The target is a putative nucleic acid-binding protein from Chelatococcus.

Target sequence: MTSPTKVYCDTNIFIAAMEMQGGLSDQAWQVLDAVDEGRLVAVTSELSLAEVLVKPLAARDRKLADSYEGLIASRSCFEVLAVERAVLVRAASLRADRPGLKLPDAIHVATALSGECRFFPTTDKRLAVPPPLTALDLGPHLLQKIVRGAP

Starting minibinder sequence: QKEYTVEEAREILREGEFKGEDAPLNAMYLLDAARDDEELKLAIAKRFSFKQIVIAHELMDYRDAVRKAQ

All structures and binding outcomes described here were predicted by computer, not measured.

The first candidate carried A45G and F50L, and computed binding went up from the starting design. In the binder's helix 3, Gly45 gave up the alanine's contact with target Gly70 but kept the backbone hydrogen bond to target Arg75. In helix 4, Leu50 lay where the phenylalanine had, against target Leu32, Val35, Asp36, Leu71, Arg75 and Phe78, though it no longer reached Trp29. Binder Lys41 now met target Asp66 and Glu69, and binder Asp36 formed a salt bridge with target Arg62. Losing the methyl group may have let helix 3 settle closer. This design became the reference.

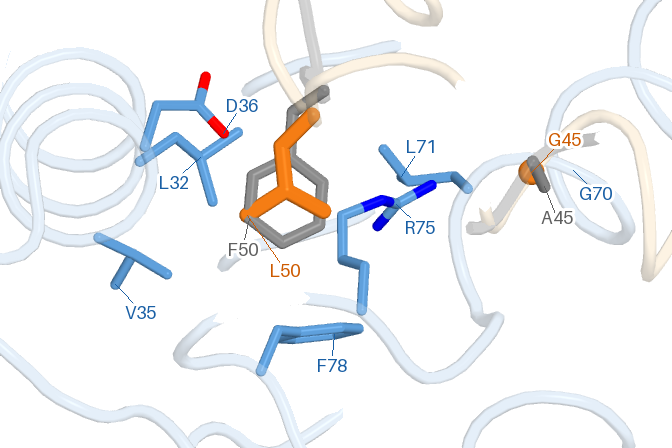
F50L and A45G near target Leu32, Gly70, Arg75 and Phe78, with old side chains gray, new ones orange and target residues blue. These views use one predicted model apiece and draw its polar contacts as dashes; the text follows the consensus of the predictions, so the two can differ.

L42A, L50F and V54Q came next, and together they were predicted to boost binding. The restored Phe50 regained target Trp29, a natural partner for an aromatic ring. Binder Gln54 kept the valine's contacts with target Met18 and Trp29 while losing Ala17, and binder Ala42 only grazed target Ala73, where the leucine had rested. Binder Asp61 also gained a salt bridge to target Lys63. No single mutation could be credited, and all three were carried into the new reference.

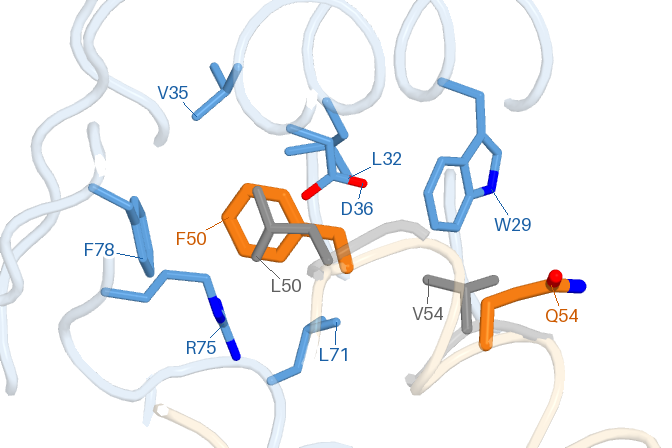
L50F and V54Q with target Trp29, Leu32, Leu71 and Phe78.

Combining A42L, K46R and Q54V gave a far poorer predicted binder. Val54 touched target Met18 and Trp29 as the glutamine had, Leu42 made only glancing contacts, and Arg46 leaned on target Ser74, which the lysine had merely brushed. Meanwhile binder Lys41 lost its salt bridge to target Glu69, and binder Ile53 left target Ser67. Extra bulk on helix 3 may have disturbed its seating.

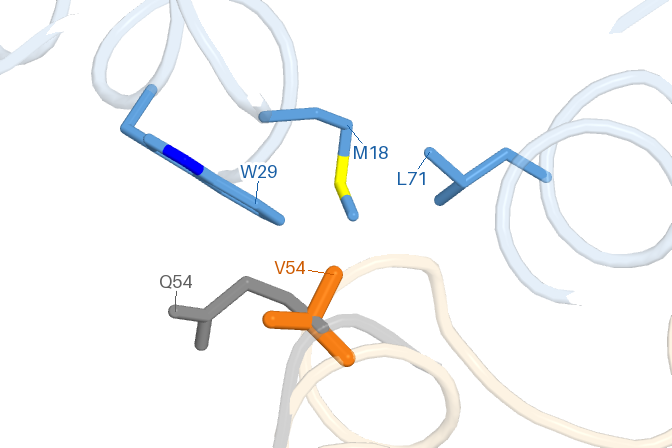
Q54V beside target Met18, Trp29 and Leu71.

The pair I55K and E58K was expected to enhance affinity. Neither helix 4 position held a lasting contact with the target before or after, so direct contacts did not explain the gain. Elsewhere, binder Lys41 returned to target Asp66, and binder Glu38 was no longer close to the like-charged target Glu69. A more positive binder may suit the acidic residues around this site. Both lysines were kept in the reference.

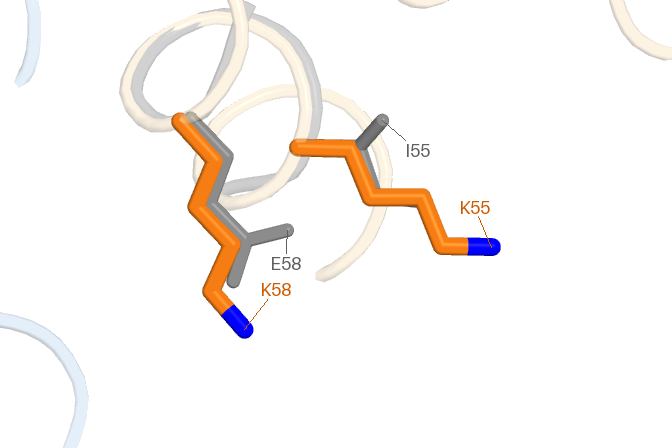
I55K and E58K, with no target residue near enough to be drawn.

With K41I, F50A and D61Q, computed binding went down sharply. Binder Lys41 had formed salt bridges with target Asp66 and Glu69, Phe50 had covered the hydrophobic patch around target Leu32 and Phe78, and Asp61 had paired with target Lys63. None of the replacements kept a stable contact, and the binder adopted a different pose, plausibly because three separate attachments went at once.

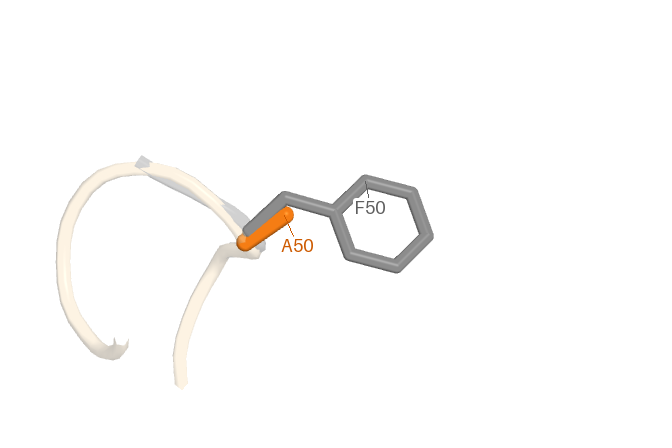
F50A, with the old binder laid onto the new pose and no target residue in range.

A candidate with K41E and F50A was also a much poorer predicted binder. It docked differently, with both positions disengaged. In the old arrangement, Glu41 would have faced two target carboxylates, and an alanine methyl could hardly have covered the surface buried by the ring of Phe50. Either could have driven the loss.

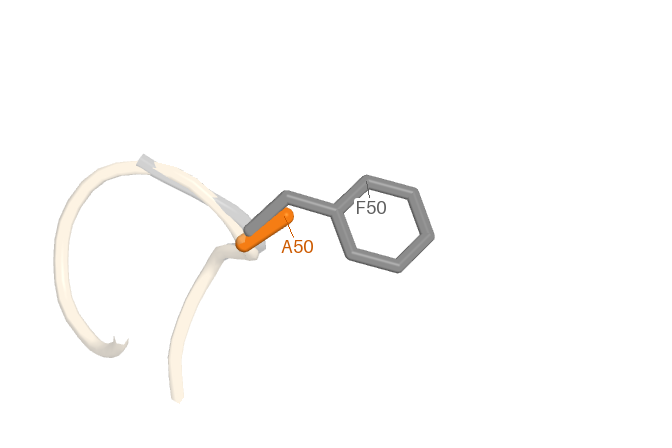
F50A after overlaying the old binder on the new pose, with no target residue nearby.

H57A and M60P, both in helix 4, were predicted to diminish binding. Binder His57 had nestled among target Met18, Lys63, Leu64 and Ser67, and binder Met60 had lain against that same lysine; their replacements only skimmed the surface. Binder Asp61 and Asp64 both lost their salt bridges to target Lys63, and its new contacts with binder Met28 and Leu59 apparently did not compensate. Proline, lacking a backbone NH, may also have distorted the helix.

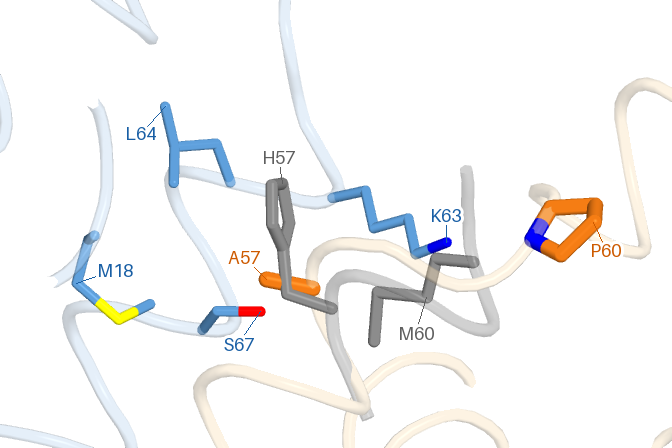
H57A and M60P with target Met18, Lys63, Leu64 and Ser67.

In helix 3, K41M and A42W were expected to reduce affinity greatly. Met41 still lay against target Asp66 and Glu69 but had no charge to pair with them. Trp42 reached target Ala73 and Ser74, making more contact than the alanine, and binder Arg35 picked up a salt bridge to target Asp66. The added contact was not enough, suggesting that the lysine's charge mattered, that the indole was too bulky, or both.

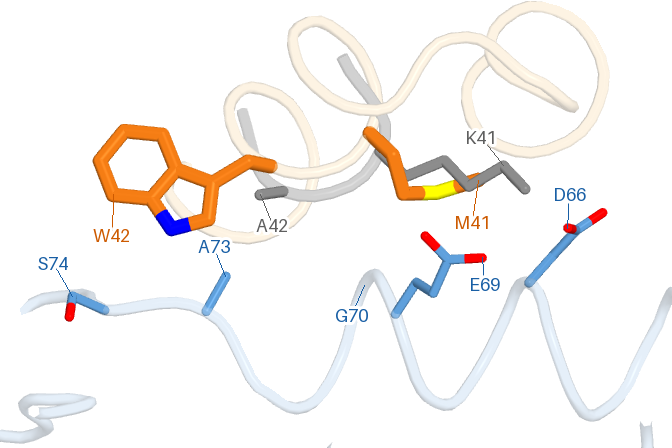
K41M and A42W near target Asp66, Glu69, Ala73 and Ser74.

When G45R was paired with F50A, computed binding fell steeply. The binder could not be placed reliably, so there were no new contacts to interpret. The mutations put a long side chain where the binder's backbone had bonded to target Arg75 and took the ring out of the hydrophobic patch, probably unsettling both helices.

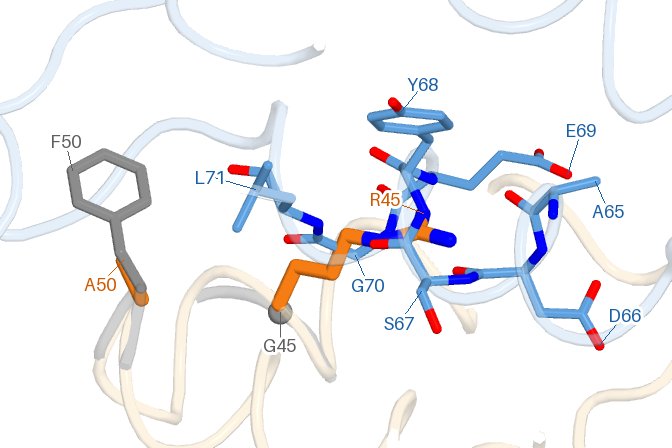
F50A and G45R laid onto the earlier design's pose, with target Ala65 through Leu71.

The combination of R35D, F50P and H57A made a far poorer predicted binder. Replacing Arg35, in a binder loop, removed a positive charge near target Arg62, but the aspartate found no steady partner. The pose changed, and Pro50 and Ala57 retained none of the broad packing of Phe50 and His57. Any electrostatic relief was presumably outweighed by losing both rings from helix 4.

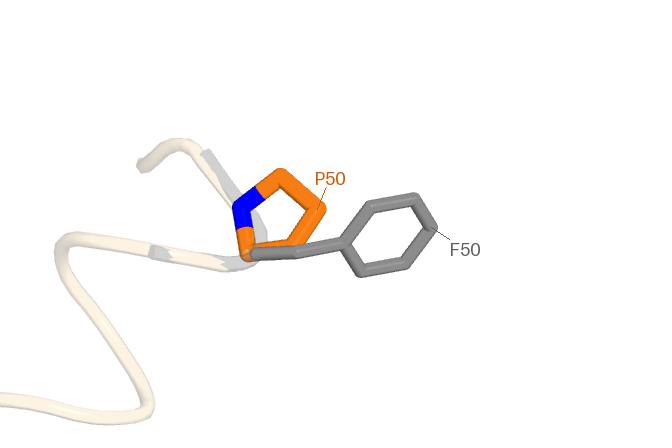
F50P, with the old binder superposed on the new pose and no target residue close by.

F50A with D64E was predicted to diminish binding severely. Again the binder sat differently. Ala50 had no lasting contact, and Glu64 did not keep the aspartate's salt bridge to target Lys63. Since D64E preserved the charge, the missing phenylalanine seemed the likelier cause, although F50A was never tested alone.

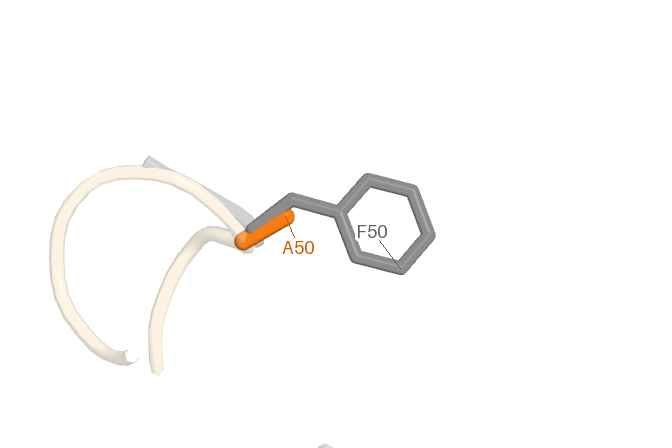
F50A in an overlay of the old binder on the new pose, with no target residue within reach.

Computed binding went down with A27L, A43E and I53L. Binder positions 27 and 43, in helices 2 and 3, stayed out of steady contact. Leu53 kept target Leu71 but traded Ser67 for Gly70, while binder Gln54 lost target Met18 and binder Glu38 approached target Glu69. The differently branched leucine may have nudged helix 4, though the other mutations could have acted through the binder's fold.

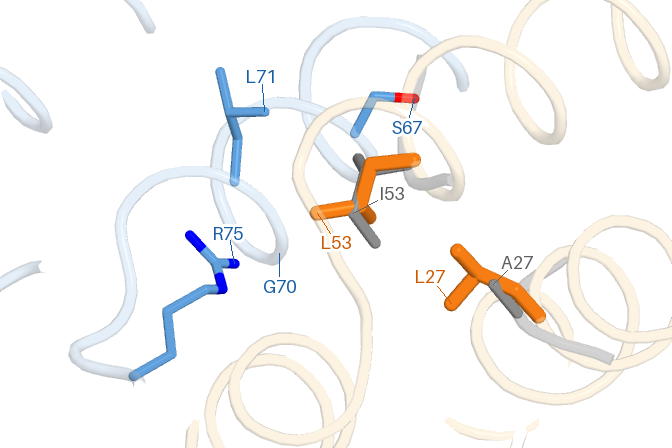
I53L and A27L, shown with target Ser67, Gly70, Leu71 and Arg75.

The next candidate, with G45R, F50I and H57Q, was expected to reduce affinity substantially. Arg45 pressed against target Glu69, Gly70 and Ala73 and lost the glycine's hydrogen bond to target Arg75. Ile50 missed target Val35 and Leu71, and Gln57 made only faint contacts in place of the histidine's packing. The binder shifted and its Lys41 lost the salt bridge to target Asp66, as if the arginine had wedged helix 3 away.

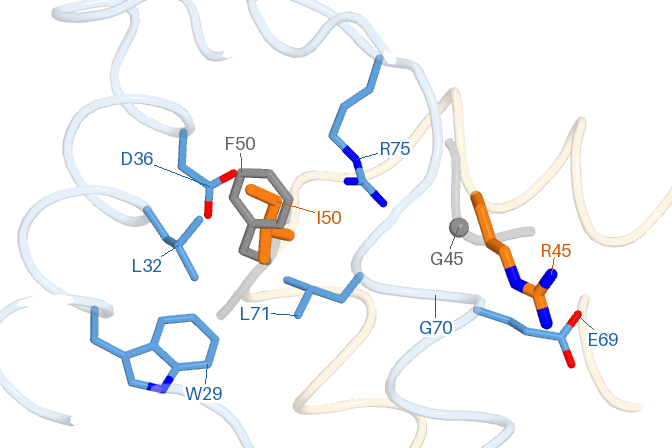
F50I and G45R among target Trp29, Leu32, Glu69, Gly70 and Arg75.

D32N, G45E and I53A together produced a much poorer predicted binder. No trustworthy pose emerged, so only the old contacts offered clues. Binder Asp32 had no regular partner, whereas Ile53 had rested on target Ser67 and Leu71, which alanine would struggle to reach. Glu45 would have added both bulk and negative charge near target Glu69.

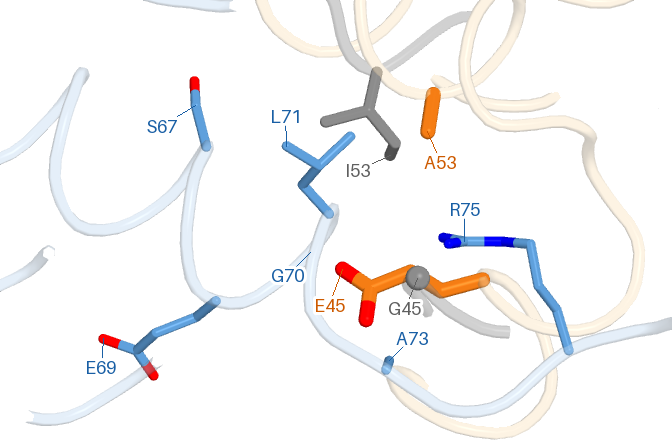
G45E and I53A with target Ser67, Glu69, Leu71 and Arg75.

For G45A and I53M, computed binding dropped a long way. Ala45 touched target Gly70, as in the starting design, but here lacked the hydrogen bond to target Arg75. Met53 also moved onto Gly70, leaving target Ser67 and Leu71, and binder Lys41 stopped packing against target Asp66 and Glu69. This mirrored the first candidate and suggested that even a methyl at position 45 could hold helix 3 off the surface, though the methionine may have shared the blame.

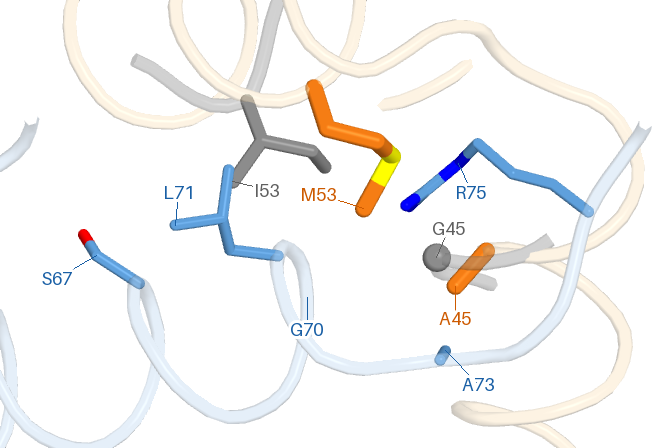
I53M and G45A near target Ser67, Gly70, Leu71 and Arg75.

K41G and A42N were predicted to diminish binding strongly. Gly41 had no side chain to bridge to target Asp66 and Glu69, and Asn42, like the alanine, only brushed the region around target Ala73. The other contacts held, which pointed to the lost salt bridges, although glycine and asparagine are also poor helix formers.

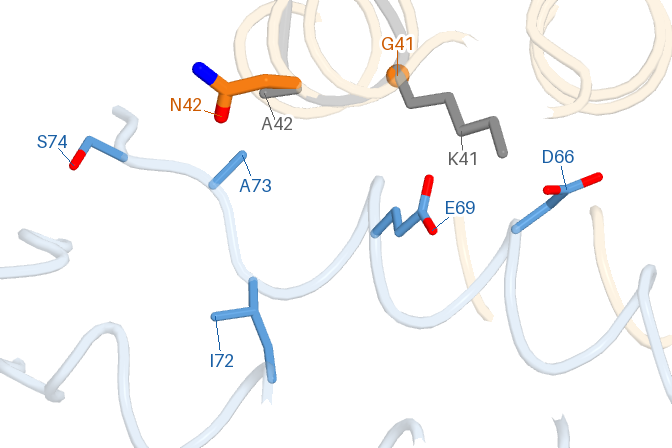
K41G and A42N beside target Asp66, Glu69 and Ala73.

The candidate bearing S49N and Q54M was a poorer predicted binder. Asn49, in the loop before helix 4, met target Asp36 as the serine had, and Met54 kept target Met18 and Trp29. Apart from binder Glu38 coming near the like charge of target Glu69, the contacts offered little explanation.

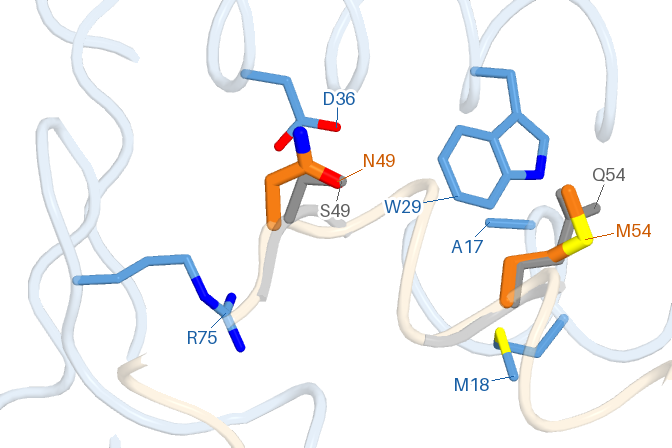
Q54M and S49N with target Met18, Trp29 and Asp36.

F48V and F50L were expected to reduce affinity considerably. Val48 kept the binder loop's backbone hydrogen bond to target Arg75, and Leu50 touched the same residues as the phenylalanine. Yet the pose shifted, and binder Lys41 lost its salt bridge to target Asp66 and its packing against target Glu69. Leu50 had appeared in an improved design earlier, so the cost may have come from Phe48 no longer bracing the loop, or from the two changes together.

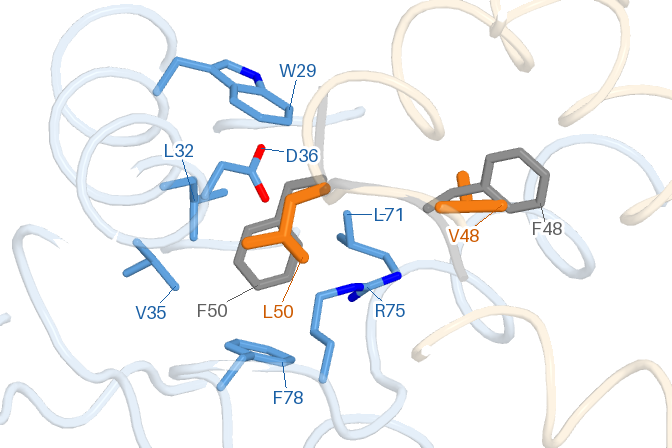
F50L and F48V with target Trp29, Leu32, Arg75 and Phe78.

With K41A and G45R, computed binding went down heavily. Ala41 lost the lysine's hold on target Asp66 and Glu69. Arg45 again lay across target Glu69, Gly70 and Ala73 at the expense of the hydrogen bond to Arg75, and binder Glu38 drew near target Glu69. A positive charge one turn along the helix apparently could not stand in for Lys41.

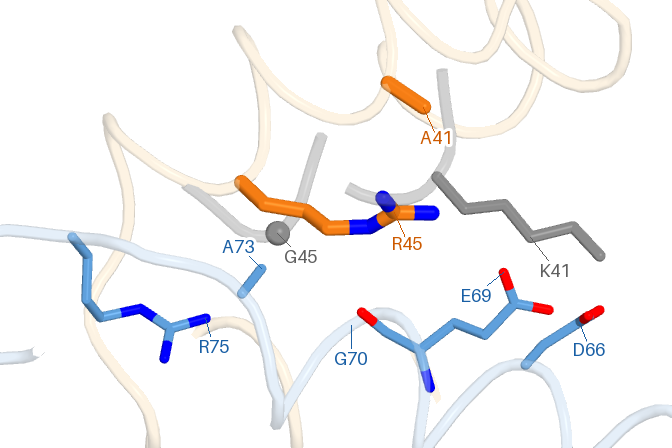
G45R and K41A near target Asp66, Glu69, Gly70 and Arg75.

The best design overall was the fourth candidate, a far better predicted binder than the start, with a confidently modelled interface. It carried L42A, A45G, V54Q, I55K and E58K, with Phe50 restored.

Final sequence: QKEYTVEEAREILREGEFKGEDAPLNAMYLLDAARDDEELKAAIGKRFSFKQIQKAHKLMDYRDAVRKAQ

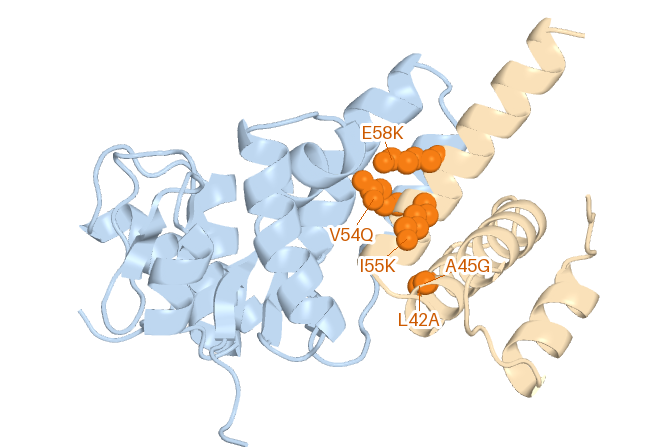
The final complex, with the target pale blue, the binder pale orange and side chains that differ from the start as orange spheres.

Against this target, the predictions favored three anchoring regions. The first was a large hydrophobic side chain at binder position 50, preferably phenylalanine, on the patch lined by target Trp29, Leu32, Val35, Leu71 and Phe78, with binder Lys51 pairing with target Asp33 alongside. The second was binder Lys41 bridging target Asp66 and Glu69, supported by a small Ala42 and by the backbones of Gly45 and Phe48 bonding to target Arg75. The third ran along helix 4, with Ile53 on target Ser67 and Leu71, Gln54 and His57 on target Met18, and the acidic Asp61 and Asp64 around target Lys63. Lysines at binder positions 55 and 58 were favored as a pair, despite making no steady contact.

The predictions disfavored designs with alanine or proline at position 50, any side chain at 45, no positive charge at 41, added bulk at 42, or replacements for Phe48, Ile53 or His57. Because mutations always came in groups, these preferences remain inferences, best supported for Lys41, Gly45 and Phe50, where the pattern recurred across different combinations.